Substitutions in a minibinder against a Selenomonas winged helix-turn-helix regulator

The target was a winged helix-turn-helix transcriptional regulator from Selenomonas, possibly one domain of it.

Target sequence: MEEKQRTRESFLAYLEVLRQERSDRPILRTMEILSGKWRIQLLYVLSQHESCRFGELRRAVSGITPTMLTSSLRELEQQGIIRKERFNEVPPRVEYSLTPAGEDLLPVFYEIARWSKRHLPENNNRPTEP

Starting binder sequence: MRSREEIFEEAFRIFAAQVFVNFFKIFPLLRELARSRSRRRRRYLRREIARYNRALDDLVEQLREALRSS

Predicted structure:
Amino acid sequence: MEEKQRTRESFLAYLEVLRQERSDRPILRTMEILSGKWRIQLLYVLSQHESCRFGELRRAVSGITPTMLTSSLRELEQQGIIRKERFNEVPPRVEYSLTPAGEDLLPVFYEIARWSKRHLPENNNRPTEP
Amino acid sequence: MRSREEIFEEAFRIFAAQVFVNFFKIFPLLRELARSRSRRRRRYLRREIARYNRALDDLVEQLREALRSS
Repeated sequence: MEEKQRTRESFLAYLEVLRQERSDRPILRTMEILSGKWRIQLLYVLSQHESCRFGELRRAVSGITPTMLTSSLRELEQQGIIRKERFNEVPPRVEYSLTPAGEDLLPVFYEIARWSKRHLPENNNRPTEP
Repeated sequence: MRSREEIFEEAFRIFAAQVFVNFFKIFPLLRELARSRSRRRRRYLRREIARYNRALDDLVEQLREALRSS
């Protein structure tokens, strides 16, 4: 109870600081960048391996096209969430992996999902039909 | 017209719904798909993932709309 109230007060204070400093754009921008049917799935697959090649990612994320995968990886790399590594081979081998920033997001997403399951009954009971 | 707090709250609610669908609907299906060898079972799993990805398309558009005024 007391810890929960202190946590809420700290969060509200944090929001007020962001509003006063006009620093909420990185948070909103991060949500926009990670929004999309492929990006959280890509982070999940990358978290299961030390690194992945393009073809491995395409096969692991059901329904993603090469064009969608290319654009998603480019955006995630530009934002520092994944890294693209080229190895000195002939032909060159390219692998993708999570950066420390990308690795740090997965526990955050897991807690958001758990929170939603416990506290947002419409998400928990909502049919998953379009 | 909407305050920054209202925009953030709406955006977070929509984003949390995307995270929920991924973690509790899509990821279990992806895990099963990765270990399944049955052609019939794999086809079923892909259809279910596609259904949830279509639901995500709606949530993605909702988030874009919520952020346009920021």

All structures and binding outcomes described here came from computation, and none was measured.

The first candidate made the substitutions F8->L, Q18->M and D57->S in the binder, and was predicted to be damaging. On the first helix, leucine kept the phenylalanine's contacts with target L15 and L28 but no longer reached F11, I27 or M31. Methionine lay against target S35 without glutamine's hydrogen bonds to that residue and the G36 backbone. On the second helix, serine replaced a salt bridge to target K37 with a hydrogen bond. Any of these losses could have mattered, and the starting design remained the parent.

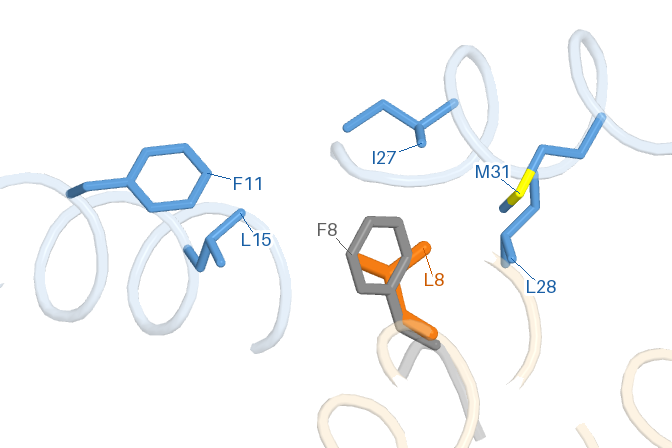
Binder F8->L near target F11, L15, I27, L28 and M31, with the old side chain gray, the new one orange and target residues blue. Throughout, dashed lines are the polar contacts of just the one model drawn; only those that persist from model to model count as bonds in the text.

Combining F8->L with F23->V and F24->N was predicted to be advantageous. Binder L8 rested on target I27 and L28, valine preserved the contacts with target F109, Y110 and A113, and asparagine largely withdrew from target A113, R114 and K117. Meanwhile, binder L30 met target Q41 and Y44. Removing bulky rings may have let the first helix settle differently, though no single substitution could be credited. This candidate became the parent.

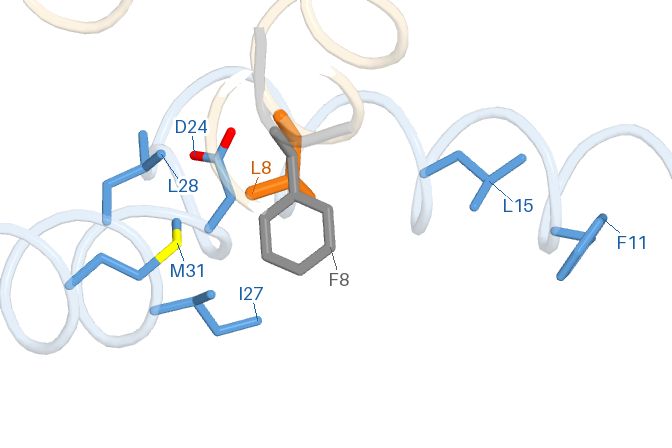
Binder F8->L beside target L15, I27, L28 and M31.

The candidate with Q18->M, F27->Y and L63->I was predicted to be severely damaging. Methionine again gave up hydrogen bonding to target S35. Tyrosine stayed against target I40 and Y44, reached Y110 and bonded to the I40 backbone, while position 63 shifted from target M31 to S35. Tyrosine's added contacts did not rescue the combination, and the parent was kept.

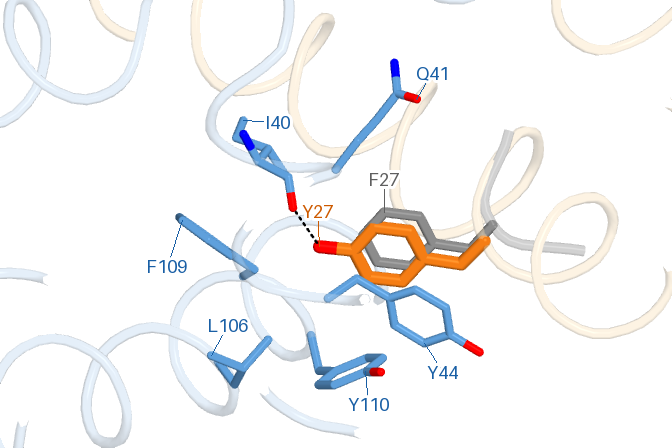
Binder F27->Y among target I40, Y44 and Y110.

Together, F12->Y and R31->K were predicted to be damaging and were discarded. Either ring at position 12 lay on target M31, but lysine only grazed target Y44, to which arginine had donated a hydrogen bond. The cost may have come from that loss or from placing a hydroxyl near a nonpolar surface. A new salt bridge between binder E5 and target R19 did not offset it.

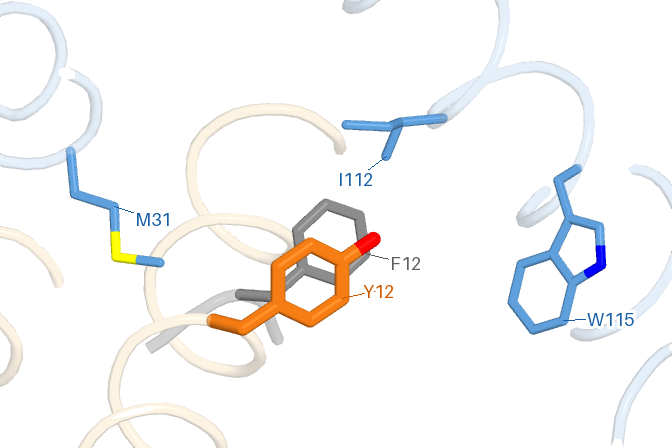
Binder F12->Y with target M31, I112 and W115.

Next came F20->A, F27->L and R68->A, predicted to be tolerated, with no real change from the parent, which stayed. Alanine at 20 surrendered the ring's packing against target S116, K117 and E122. Leucine retained target Y44 and exchanged I40 for Q41, while position 68 had no lasting contact in either form. Neither aromatic ring appeared indispensable.

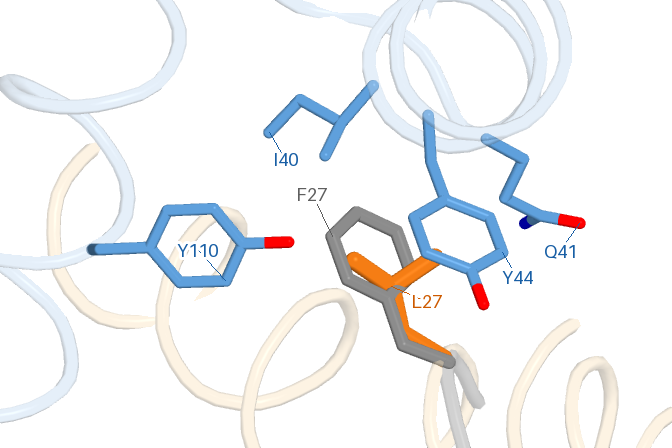
Binder F27->L near target I40, Q41, Y44 and Y110.

The pair N22->Q and A55->Q was predicted to be advantageous. Asparagine at 22 had already touched target I40 and hydrogen-bonded to Q41. Glutamine, longer by a methylene group, kept those interactions, packed against target Q41 and bonded to the K37 backbone. Position 55 stayed off the interface, so the amide's longer reach was the likelier explanation, although it was not tested alone. Both substitutions entered the parent.

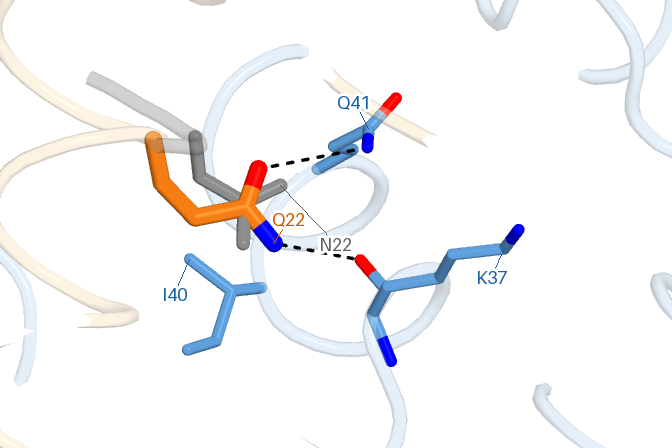
Binder N22->Q beside target K37, I40 and Q41.

A candidate carrying A16->L and K25->R was predicted to be damaging. Alanine had nestled against target W115, with its backbone hydrogen-bonded to S116, whereas leucine merely brushed target I112. A larger residue making less contact suggested that it did not fit where the helices approached closely. The new arginine bonded to the backbone of target E122, but binder R31 lost its bond to target Y44. The parent was unchanged.

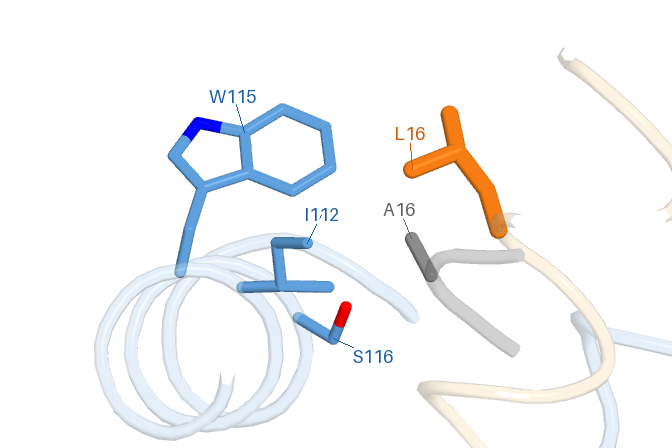
Binder A16->L near target I112, W115 and S116.

With F20->Y, F27->W and D57->Y, the prediction was a tolerated, essentially neutral change, which was not adopted. Tryptophan extended position 27's contacts from target I40 and Y44 to F109 and Y110. Tyrosine at 20 kept target K117 but not S116, and tyrosine at 57 forfeited the salt bridge to target K37. Gains and losses may have cancelled, or each may have mattered little.

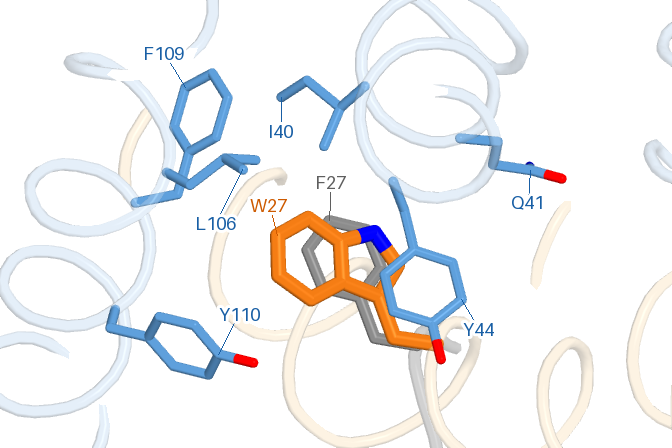
Binder F27->W among target I40, Y44, F109 and Y110.

The set F20->H, L33->N and L63->I was predicted to be tolerated without benefit, leaving the parent in place. Histidine hydrogen-bonded to target S116 and E122, where phenylalanine had leaned on S116 and K117, so this polar patch seemed to accept either chemistry. Position 33 lost a faint contact with target S62, and position 63 loosened against target S35.

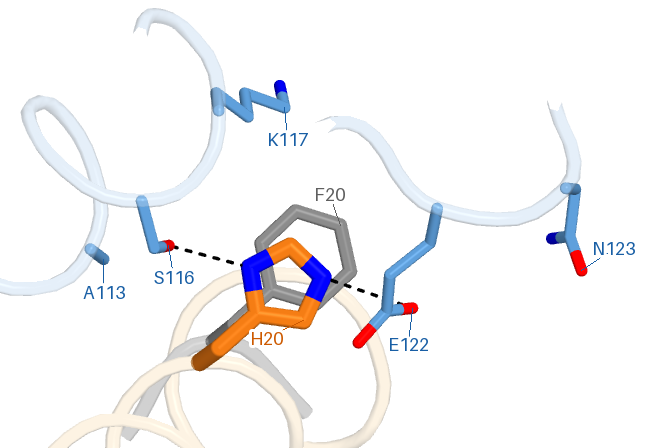
Binder F20->H with target S116, K117 and E122.

Introducing F12->A, Q18->M and V60->Q was predicted to be damaging. Alanine scarcely reached target M31, whereas the ring had covered both M31 and I112. Methionine could not reproduce glutamine's hydrogen bond to the target S35 backbone, and position 60 remained marginal near target S35 and G36. Lost hydrophobic burial and lost polar pairing were both plausible causes. None of the substitutions was kept.

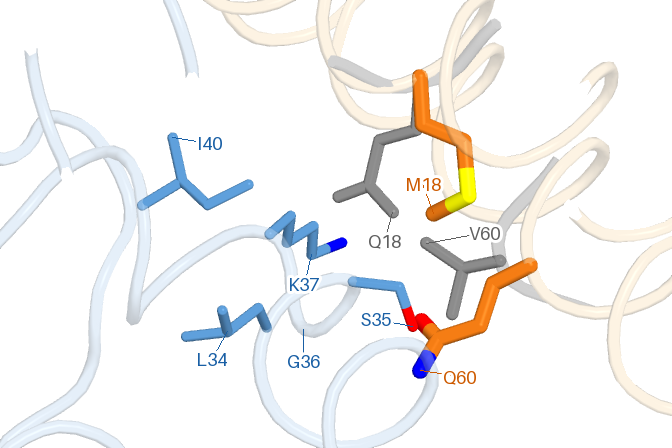
Binder Q18->M and V60->Q around target S35, G36 and K37.

The substitutions E9->D, R13->A and Y52->E were predicted to be severely damaging and were dropped. The candidate could not be placed reliably on the target, so there were no new contacts to interpret. In the parent, binder E9 and Y52 had no stable target partners, and R13 only skimmed target W115 and L120. Those contacts did not explain the result, though an effect on the binder's own fold was possible.

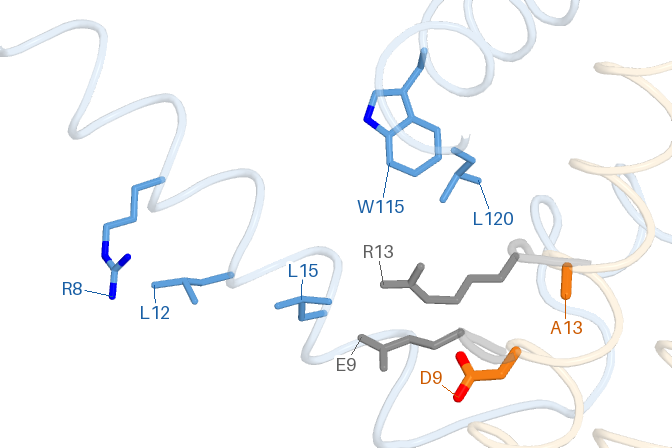
Binder R13->A and E9->D with target R8, L12, L15, W115 and L120.

For A11->S, N24->M and D58->V, the predicted effect was advantageous. Methionine lay along target A113 and R114, where asparagine had hardly reached A113. Its flexible, nonpolar chain plausibly suited the alanine methyl and the aliphatic part of arginine. Serine touched target M31 as alanine had, and position 58 remained out of contact. Binder Q18 and Q22 also gained hydrogen bonds to the target G36 backbone. The contributions could not be separated, and all three substitutions passed into the new parent.

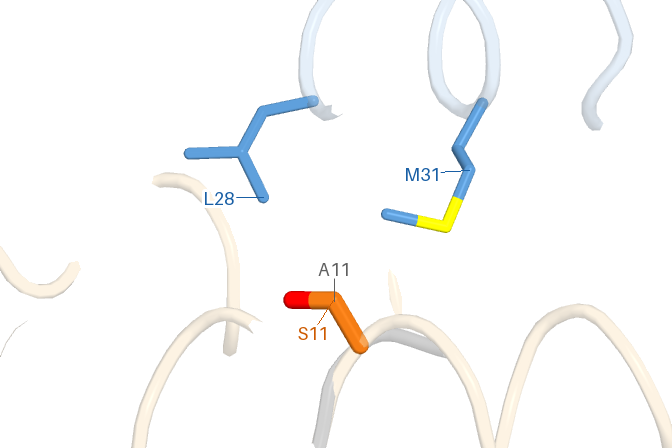
Binder A11->S beside target L28 and M31.

The candidate bearing F20->Y, R46->E and L67->A was predicted to be tolerated, about level with the parent, and did not replace it. Tyrosine kept target S116 and K117 and added N123. Position 46 stayed at the fringe of target S62 despite its reversed charge. Alanine relinquished leucine's packing against target L28 and E32, suggesting that this end of the second helix contributed modestly.

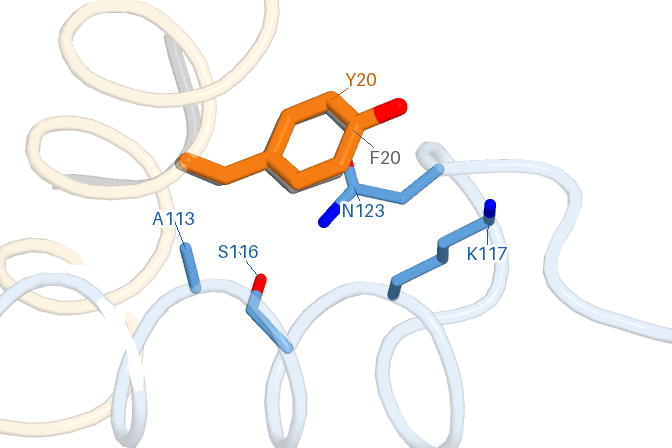
Binder F20->Y near target S116, K117 and N123.

Making L8->R, A16->L and A34->R together was predicted to be highly damaging. Arginine at 8 traded hydrophobic contact with target L28 for a salt bridge to D24. Leucine at 16 again lost target W115, meeting I112 instead, and arginine at 34 only glanced off target Q48 and H49. Salt bridges often repay little of their desolvation cost, and crowding at 16 may also have contributed. The parent stood.

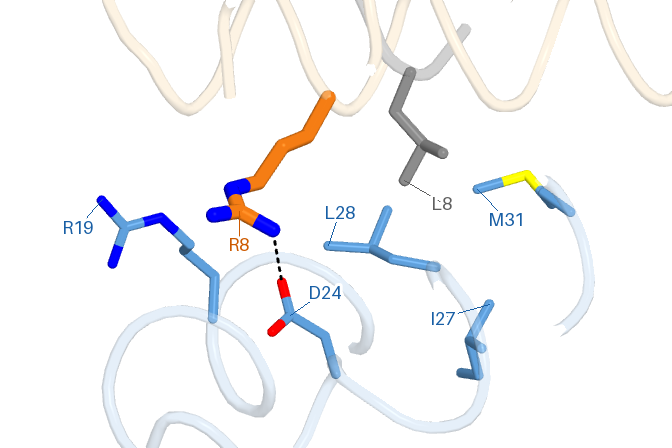
Binder L8->R among target D24, I27, L28 and M31.

The combination of F12->M, M24->L and R31->F was predicted to be strongly damaging and was set aside. Methionine at 12 held target M31 but lost W115. Leucine kept target A113 while moving from R114 to K117, and phenylalanine could not replace arginine's hydrogen bond to target Y44. That bond had also vanished in tolerated candidates, so its loss alone seemed insufficient to explain so large a drop.

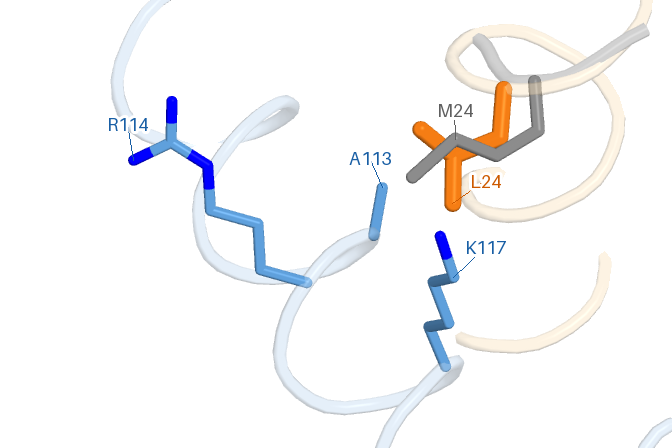
Binder M24->L beside target A113, R114 and K117.

The substitutions R4->L and R46->M were predicted to be tolerated, making no appreciable difference. Arginine at 4 had touched target R22 and sat near the like charge of target R25, while leucine lay against target D24. Position 46 remained barely within reach of target S62. Removing the apparent repulsion brought no evident reward, and the parent was retained.

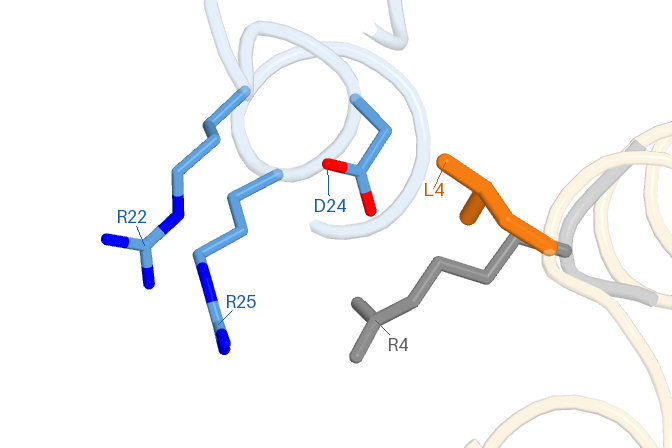
Binder R4->L near target R22, D24 and R25.

Pairing F12->H with F20->Y was predicted to be damaging. Histidine kept target M31 but exchanged W115 for I27, and binder Q18 lost its hydrogen bonds to target S35 and G36. Tyrosine retained target S116 and K117 and bonded to the N125 backbone. Because F20->Y had appeared in tolerated candidates, suspicion fell on the smaller, more polar ring at 12. Neither substitution was carried forward.

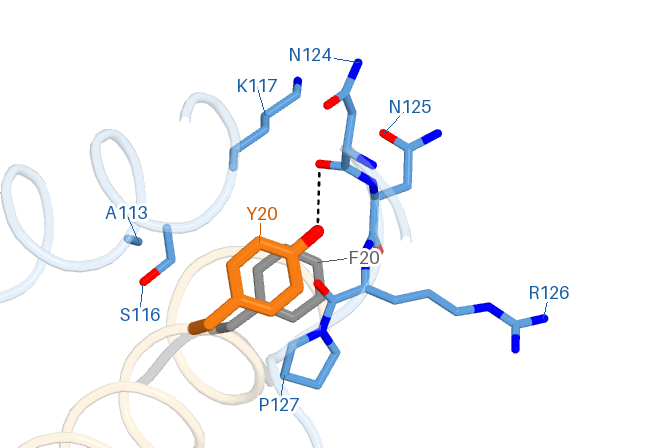
Binder F20->Y with target S116, K117 and N125.

A candidate with R13->K and F15->Y was predicted to be severely damaging and was not kept. Lysine touched target L120 as arginine had. Tyrosine stayed on target M31 and L34 and added S35, while binder Q22 lost its hydrogen bonds to target Q41 and the K37 backbone. The added hydroxyl may have fitted poorly on this hydrophobic patch and disturbed the neighbouring polar contacts, although a role for lysine could not be excluded.

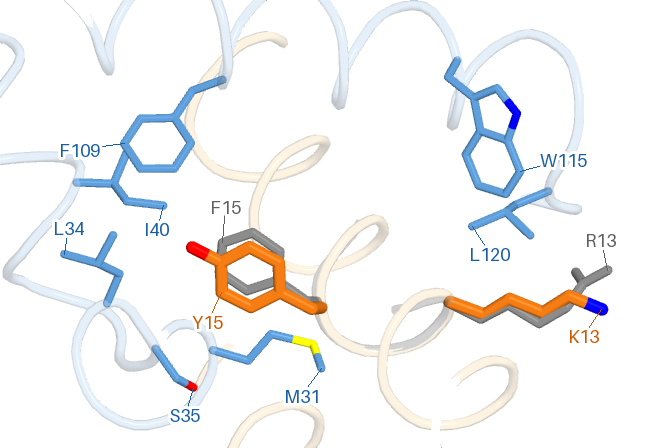
Binder F15->Y and R13->K among target M31, L34, S35 and L120.

The best design overall was the twelfth candidate, predicted to be far better than the start and modelled with a confident interface. Relative to the starting binder, it carried F8->L, A11->S, N22->Q, F23->V, F24->M (by way of asparagine), A55->Q and D58->V.

Final binder sequence: MRSREEILEESFRIFAAQVFVQVMKIFPLLRELARSRSRRRRRYLRREIARYNRQLDVLVEQLREALRSS

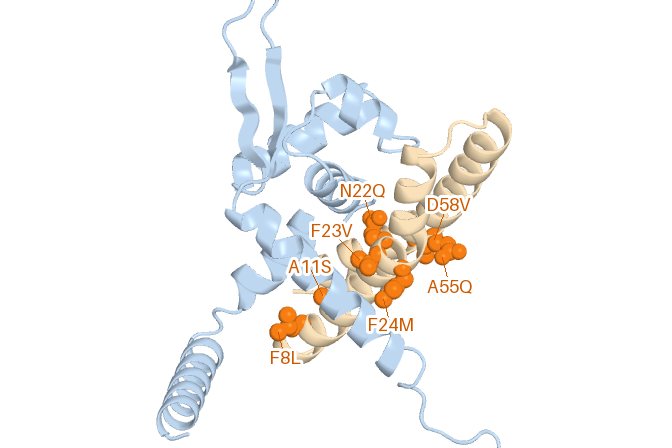
The whole final complex, with the target pale blue, the binder pale orange and side chains that differ from the start as orange spheres.

Since substitutions always came in groups, the preferences at single positions remained inferences. The predictions favored a binder whose first helix carried most of the interface through well-sized nonpolar side chains: leucine at 8 against target L28, phenylalanines at 12 and 15 over target M31, L34 and W115, and a small alanine at 16 beside target W115. Further along, they favored valines at 19 and 23 near target F109 and A113, and methionine at 24 along target A113 and R114.

Around the target's S35 to K37 loop and nearby Q41, the predictions favored hydrogen-bonding amides, with glutamine at binder positions 18 and 22. Binder R31 bonded to target Y44, and the second helix added N53 against target Q41 and D57 against target K37, though that salt bridge seemed dispensable. Binder positions 4, 20, 46 and 67 accepted change, and position 27 accommodated phenylalanine, leucine or tryptophan against target Y44.

The predictions disfavored candidates that replaced binder F12 or R31, enlarged A16 to leucine, put methionine at 18 or arginine at 8, or added a hydroxyl to F15 or F27. They also disfavored the joint change at binder E9, R13 and Y52, despite how little those residues touched the target.